A Minibinder for an Anti-Sigma Factor Antagonist

The starting design was a helical minibinder of 94 residues, modelled with two of its helices lying against an anti-sigma factor antagonist from Halanaerobiales. Every structure and binding effect here was predicted by computation, and none was measured.

The target sequence: MINEPLKISLEANKAVIKFEGEVNFENSNQLKEKVKAELITNEEVDVLIIDLAQVSYLDSSGVGLLLSLFKFMQKRDGSLKVVNPNAKLKRVFDVTKMREIIPVFTDLDKALAES

The starting binder: NEEDLLDFFFDFLDDGEDFGDGIIEIRLKGGNIKEFFEKNKDKFFKKFKNNPKKYERLKEIFAAIEKSESKEDIDLALAAIAVLFFKAALDKKQ

The predicted pose of the binder on its target:
């Protein structure tokens, strides 16, 4: 993840970014900066979707990353959505009450449907 | 030191742009995260003394911290506190 290009799909005003492996203390800041760099060069994007389908683990640093990206999108009058968390990630989101801030979807099509 | 770290964390809440850096900084400089929260408990609760709902939520999180024996559960509590404070900052902008 750290040394790989960010997996991004762009269509109109929407960006889907796939995270893979673990989102943890070792890589969360670099992931944050890579996502922000893509958004800076793609000013038309006002809906960011983080796809967690290939993410096996997410800790407090990962939660912080998602909150930072939410704030970044909010400042540009956009939104952040999260899709496809596994059961472990769903538990993290439930216990922390992250869903009160960031919408979480069970599939990508639902996240893309309405902005 | 721990007081500087707590001030650093709360400053990121007000800044709003790099909120996640506060979590990373606590993990880097906090030493024993459980002890950090227990020593600074009153400062966290002071932030919500006039918000009964968030005060009760914070009580739930701190109760879980006190009972926790695993680093993973303490880390989850750190995330829960971050979300709570982030939500509180969003609510104030209403």
């Amino acid at each position: 993840m750290i040394n790989e290009p960010l997996k991004i799909s762009l269509e109109a005003n929407k960006a889907v970014i796939k995270f893979e492996g673990e989102v943890n203390f070792e890589n969360s800041n670099q992931l944050k900066e890579k996502v922000k760099a893509e958004l800076i060069t793609n000013e038309e994007v006002d809906v960011l979707i983080i796809d967690l389908a290939q993410v096996s683990y997410l800790d407090s640093s990962g939660v912080g990353l998602l909150l930072s990206l939410f704030k970044f999108m909010q400042k540009r009058d956009g939104s952040l959505k999260v899709v496809n968390p596994n059961a472990k990630l769903k538990r993290v989101f439930d216990v922390t009450k992250m869903r009160e801030i960031i919408p979480v979807f069970t599939d990508l099509d639902k996240a893309l449907a309405e902005s | 030191n721990e007081e500087d770290l707590l001030d650093f964390f709360f400053d990121f809440l007000d800044d709003g742009e790099d909120f996640g850096d506060g979590i990373i900084e606590i993990r880097l400089k906090g030493g024993n995260i459980k002890e950090f929260f227990e020593k600074n408990k009153d400062k966290f609760f002071k932030k919500f003394k006039n918000n009964p709902k968030k005060y009760e939520r914070l009580k739930e999180i701190f109760a879980a911290i006190e009972k926790s024996e695993s680093k993973e559960d303490i880390d989850l509590a750190l995330a829960a506190i971050a979300v709570l404070f982030f939500k509180a900052a969003l609510d104030k902008k209403q």

The binder's second helix ran past target F25, K32 and S68. Its fifth reached from target S60 across a largely hydrophobic surface that included V63, L67, F70, V92 and I101. Each trial altered the best design so far, the incumbent.

In the first trial, the binder bearing F19V was predicted to stick to the target better than the starting design. The phenylalanine, in the second helix, had rested on target L67, whereas valine also met G64 and S68. A compact side chain probably sat more snugly against that target helix. This became the incumbent.

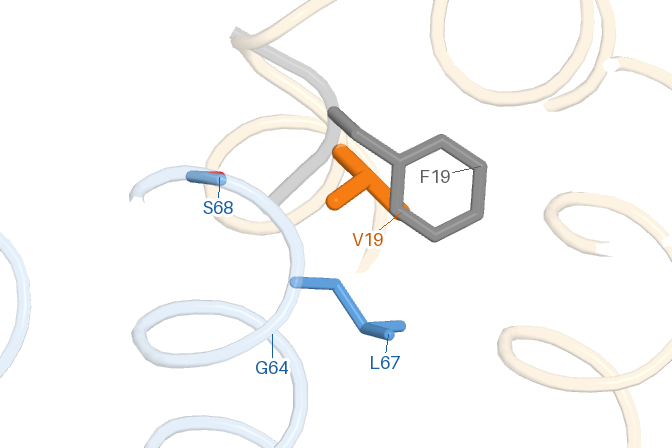
F19V beside target G64, L67 and S68, with the old side chain gray, the new one orange and target residues blue. In every panel, a dashed line is a polar contact in that particular model; the text follows the consensus of the predictions, so the two can differ.

With L76M and F86S, both in the fifth helix, predicted association was on par with the incumbent, which stayed. Methionine traded target V95 for D59 while keeping V92. Serine gave up nearly all the ring's contact with target L67, F70, K71 and I101. New contacts elsewhere, including binder V83 against target L67, may have compensated.

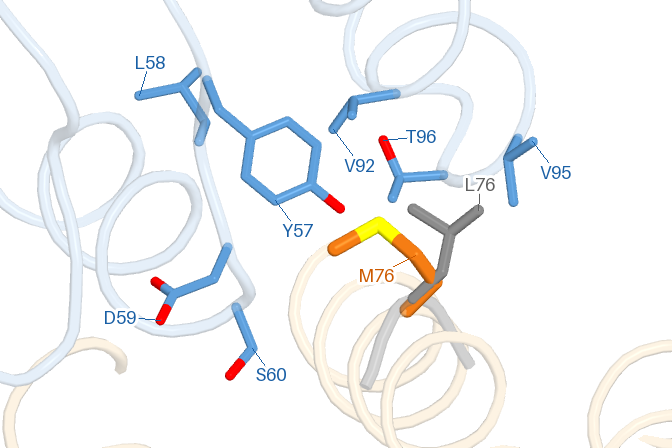
L76M with target D59, V92, V95 and their neighbours.

Taken on its own, D75S appeared to disfavor binding in the prediction. Serine kept the hydrogen bonds to target S60 and removed a negative charge close to target D59, which might have seemed helpful. But it no longer packed against S60, and that fit may have mattered more.

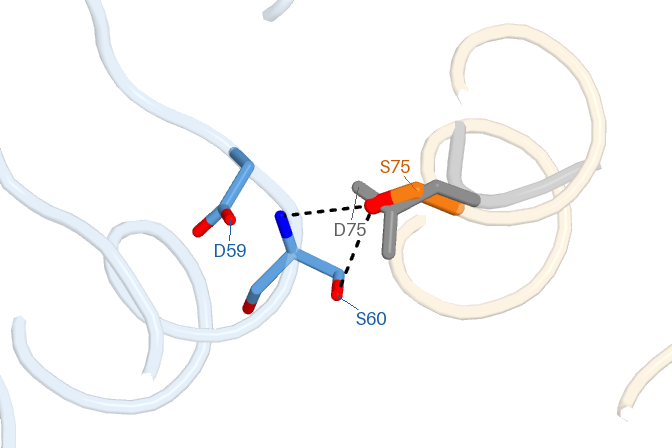
D75S near target D59 and S60.

Carrying L90M, the binder was expected to attach about as firmly as the incumbent. Late in the fifth helix, methionine held on to target F70 but let go of I101, suggesting that the second contact was dispensable.

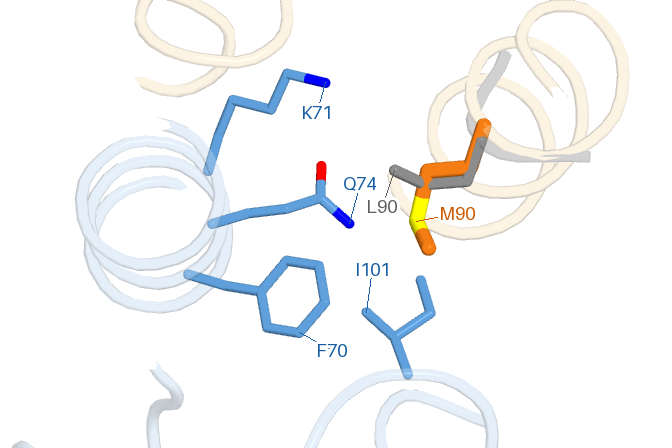
L90M with target F70, K71, Q74 and I101.

The computed effect of A80R was neutral. The alanine had touched target T96, and arginine's long stem added V95. Meanwhile binder R57 exchanged its hydrogen bond to the target V95 backbone for a salt bridge with E100, so gains and losses may have cancelled.

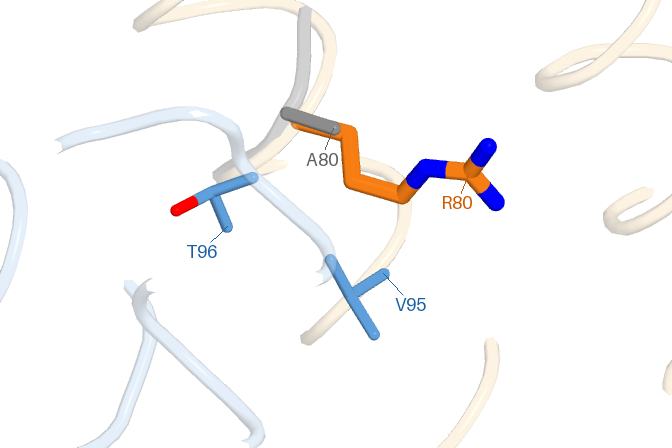
A80R beside target V95 and T96.

The variant with R57E and A82T was predicted to bind about as well as the incumbent. In the fourth helix, glutamate turned a like-charge encounter with target K97 into a salt bridge, but lost arginine's packing and backbone hydrogen bond. Threonine, like the alanine before it, only grazed target L67.

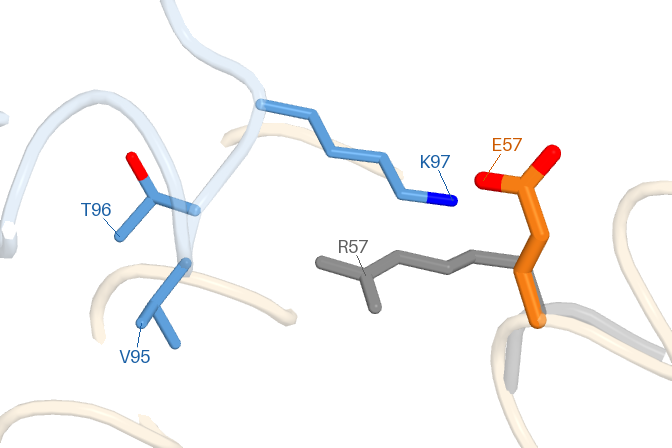
R57E near target V95, T96 and K97.

The binder bearing L90F stuck about as well as the incumbent in the model. The ring kept target F70 and reached Q74 in place of I101. This position seemed to accept several large hydrophobic side chains.

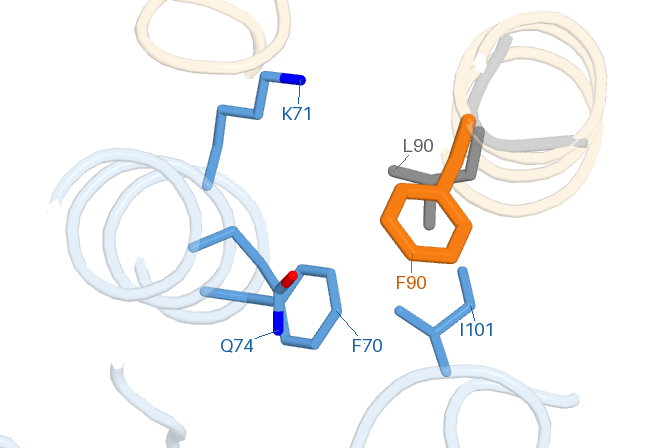
L90F with target F70, K71, Q74 and I101.

With I23L and D75I, predicted association was disfavored relative to the incumbent. Both original residues had packed against target S60, and both replacements scarcely reached it. Isoleucine also could not make aspartate's hydrogen bonds. The pair shared the blame, though the earlier D75S result made position 75 a plausible contributor.

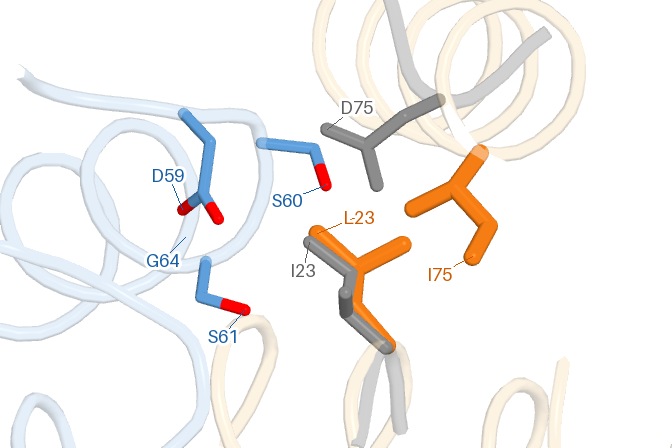
D75I and I23L around target D59, S60, S61 and G64.

Together, E38L and R57E appeared binding-neutral in the prediction. Position 38, in the third helix, made no lasting contact either way. E57 again paired with target K97, but now also lay near the like-charged E100. Reversing this charge had twice brought no evident benefit.

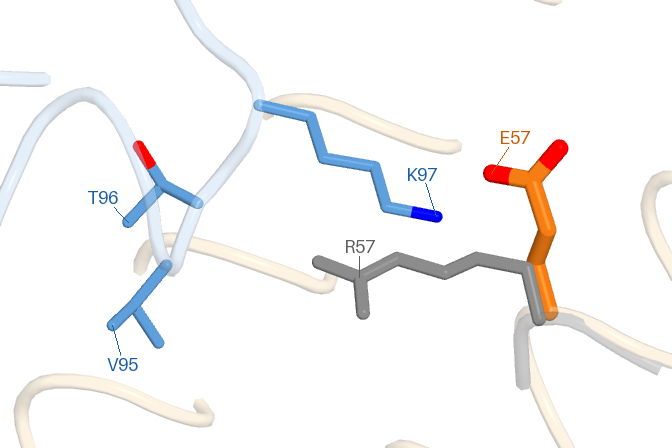
R57E with target V95, T96 and K97.

Carrying A79E and L90H, the binder was expected to attach far less firmly. Glutamate took alanine's place against target S60 and V63, probably burying a charge in a tight spot. Histidine lost target F70 and I101 altogether, and the second helix shed contacts too. Either substitution could have done the damage.

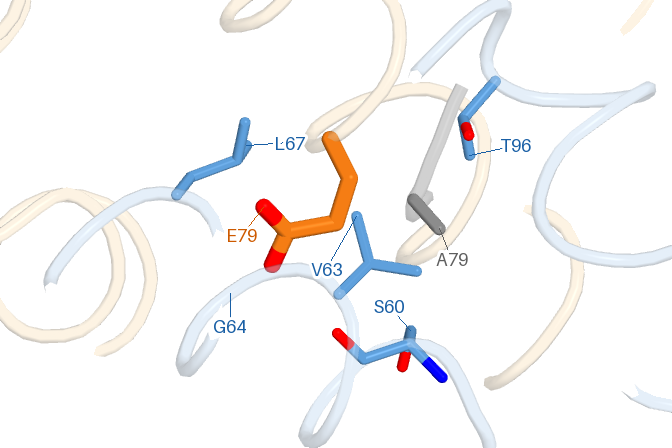
A79E among target S60, V63, G64, L67 and T96.

The computed effect of I23T with K93R was negative. Threonine left target S60 for K32 and a hydrogen bond to K36, while binder V19 lost target G64 and S68. Arginine merely preserved a positive charge near target K71, so position 23 was the likelier cause, though it was not isolated.

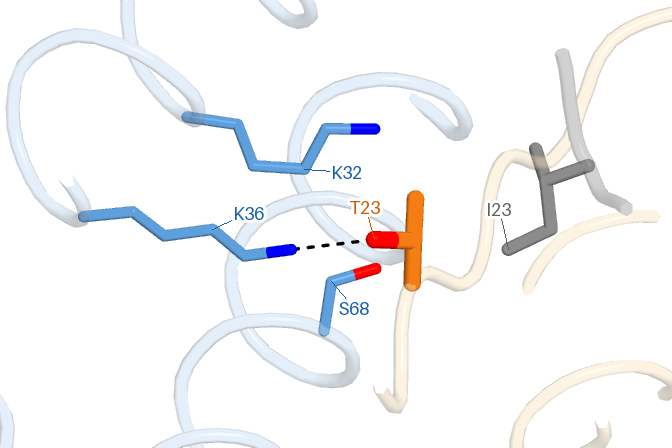
I23T with target K32, K36 and S68, the old binder laid onto the new pose.

The I23N variant was predicted to bind worse. Asparagine hydrogen-bonded to target K32 instead of resting on S60, the binder shifted, and its E17 lost the salt bridge to target K75. Taken with the leucine and threonine variants, this suggested that isoleucine's shape and hydrophobicity helped to seat the second helix.

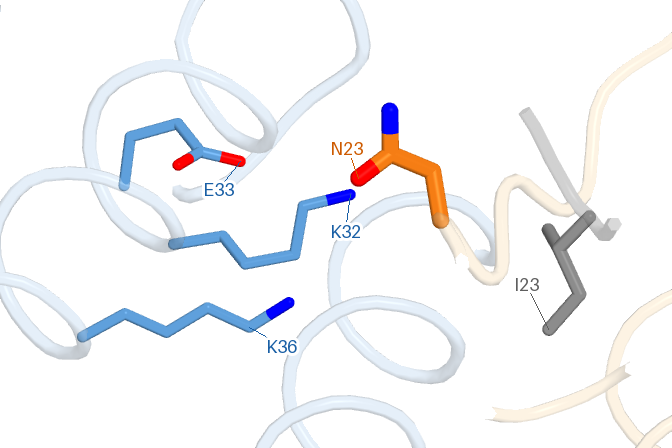
I23N with target K32, E33 and K36, the old binder laid onto the new pose.

The binder bearing A80L and L90M stuck worse than the incumbent in the model. Leucine added target V95 to T96, methionine again dropped I101, and binder R57 lost its hold on target V95 and K97. Since L90M alone had been neutral, suspicion fell on A80L or the combination. Bulk alone could not explain it, because arginine had been tolerated at 80.

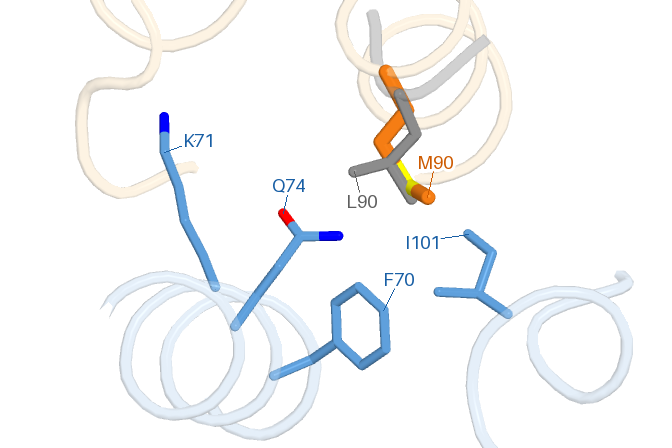
L90M beside target F70, K71, Q74 and I101.

With I24S and F86W, predicted association was strongly disfavored. Serine still touched target F25, and tryptophan kept all of phenylalanine's partners, although binder L90 lost target F70. The contacts hardly explained so large a drop. Crowding by the bigger ring and less hydrophobic cover for target F25 were both possible.

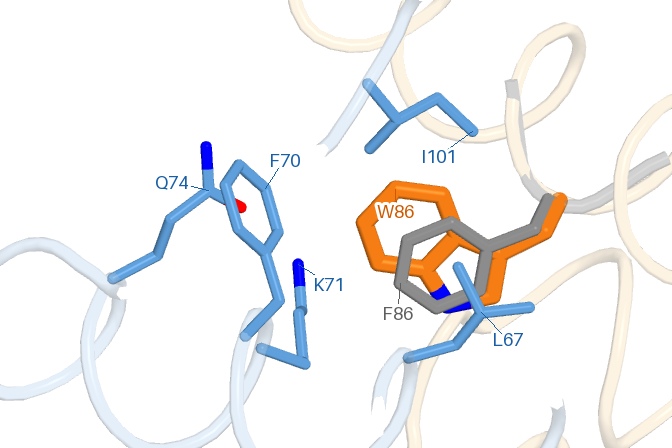
F86W among target L67, F70, K71, Q74 and I101.

Together, L76M and F86L appeared binding-neutral in the prediction. Methionine again swapped target V95 for D59, and leucine kept target L67, K71 and I101 while losing F70. Alongside M76, at least, position 86 did not seem to need a ring.

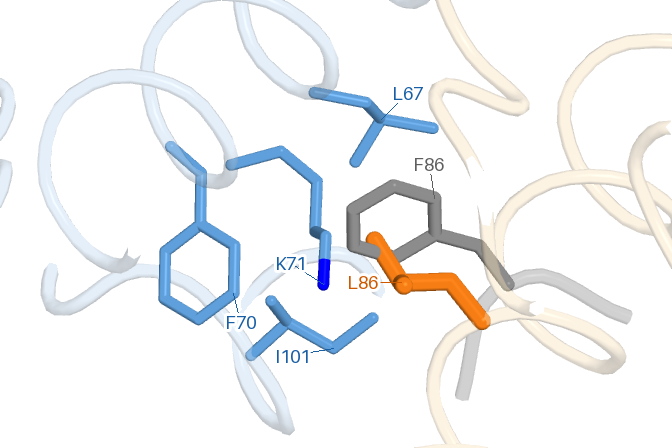
F86L with target L67, F70, K71 and I101.

Carrying A79R, the binder was expected to attach far less firmly. Arginine kept target S60 and V63, added D59 and V92, and hydrogen-bonded to the L58 backbone. Those extra contacts probably reflected a large, charged group forced into space suited to alanine, a reading that also fitted the glutamate variant.

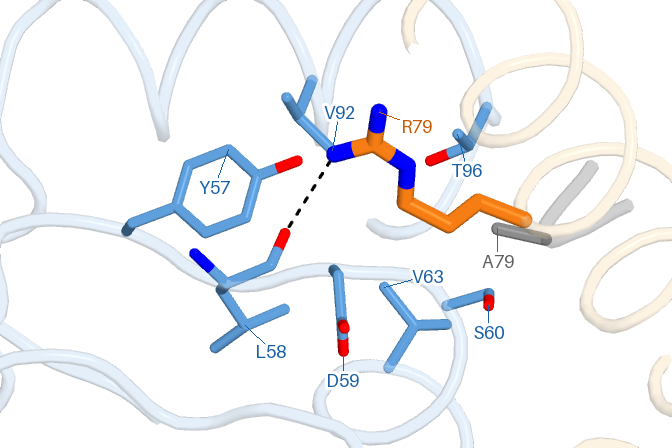
A79R with target L58, D59, S60, V63, V92 and their neighbours.

The computed effect of D21N was neutral. In the second helix, a salt bridge to target K32 became a hydrogen bond to the same lysine. A polar partner apparently sufficed.

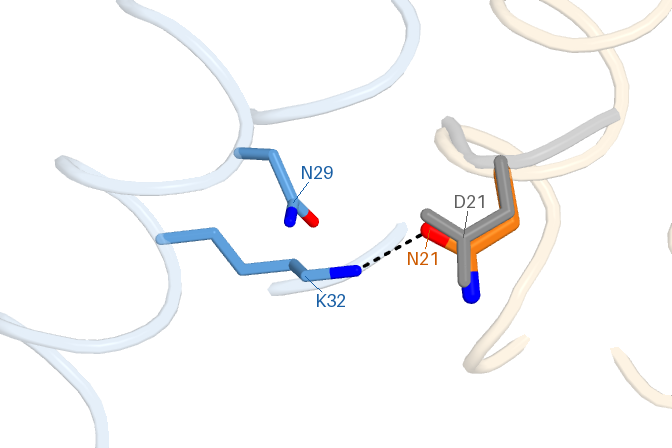
D21N near target N29 and K32.

The L78N variant was predicted to bind worse. Leucine, in the fifth helix, had packed against target S60, which asparagine hardly reached, and binder V19 lost target G64 and S68. Hydrophobic bulk here may have steadied both helices on the target.

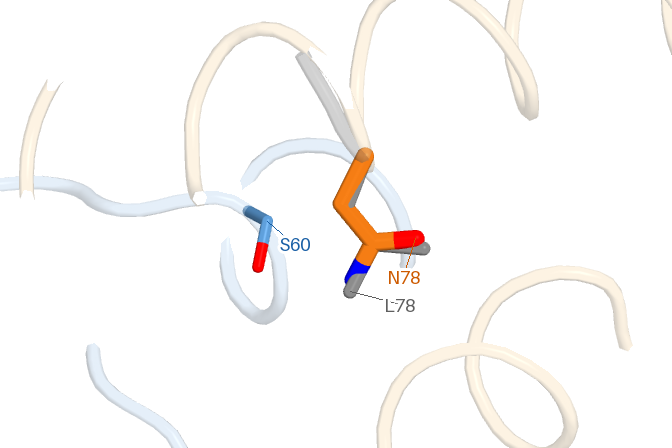
L78N beside target S60.

The binder bearing G20N and R27Y was predicted to stick better than the incumbent. Glycine had offered only a backbone hydrogen bond to target S68. Asparagine hydrogen-bonded to target S28 and K32 and nestled against S61, G64 and L65, while the backbone of binder V19 took over S68. Tyrosine kept target F25 but surrendered arginine's salt bridge to D59 and hydrogen bonds to S60 and S61. Filling the space beside glycine was an attractive explanation, but neither substitution was tested alone. Both were carried forward.

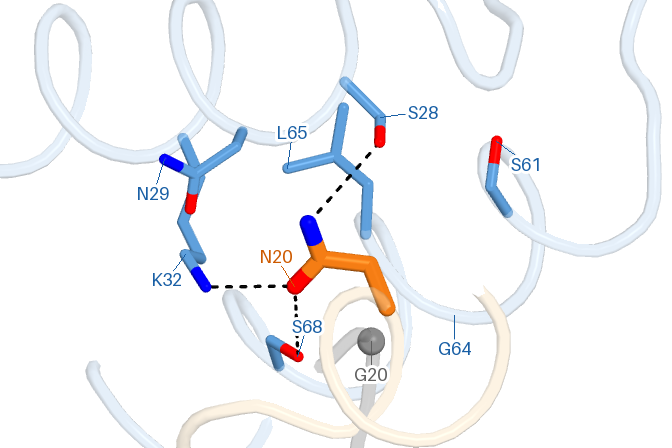
G20N among target S28, N29, K32, S61, G64, L65 and S68.

The best design overall thus carried F19V, G20N and R27Y. It was predicted to bind far better than the starting design, with a confidently modelled interface.

Its sequence: NEEDLLDFFFDFLDDGEDVNDGIIEIYLKGGNIKEFFEKNKDKFFKKFKNNPKKYERLKEIFAAIEKSESKEDIDLALAAIAVLFFKAALDKKQ

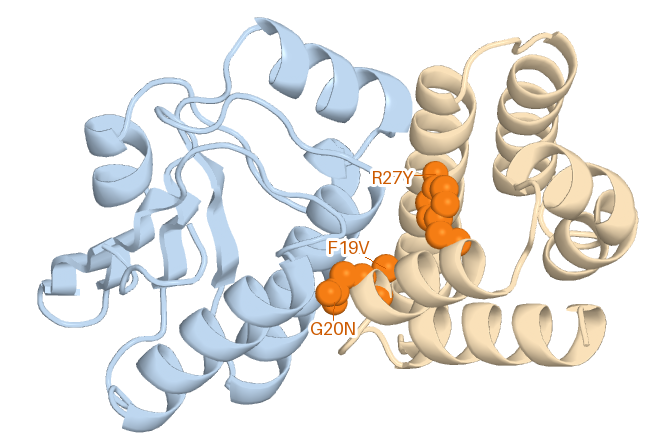
The final complex, target pale blue and binder pale orange, with side chains that differ from the start as orange spheres.

What the predictions favored was a close fit along the target helix running from S60 to S68. On the binder's second helix, that meant a compact valine at 19 and isoleucine at 23, with asparagine at 20 reaching target S28 and K32 and, as its untested-alone partner, tyrosine at 27 joining I24 against target F25. On the fifth helix, it meant aspartate at 75, leucine at 78 and a small alanine at 79, all close to target S60.

The models were more permissive at binder positions 21, 57, 76 and 86, and at 90 among large hydrophobic residues. They argued most clearly against a long charged side chain at 79, polar replacements at 23 or 78, and giving up aspartate at 75. Tryptophan at 86, serine at 24, histidine at 90 and leucine at 80 remained suspect, having lost ground only in pairs.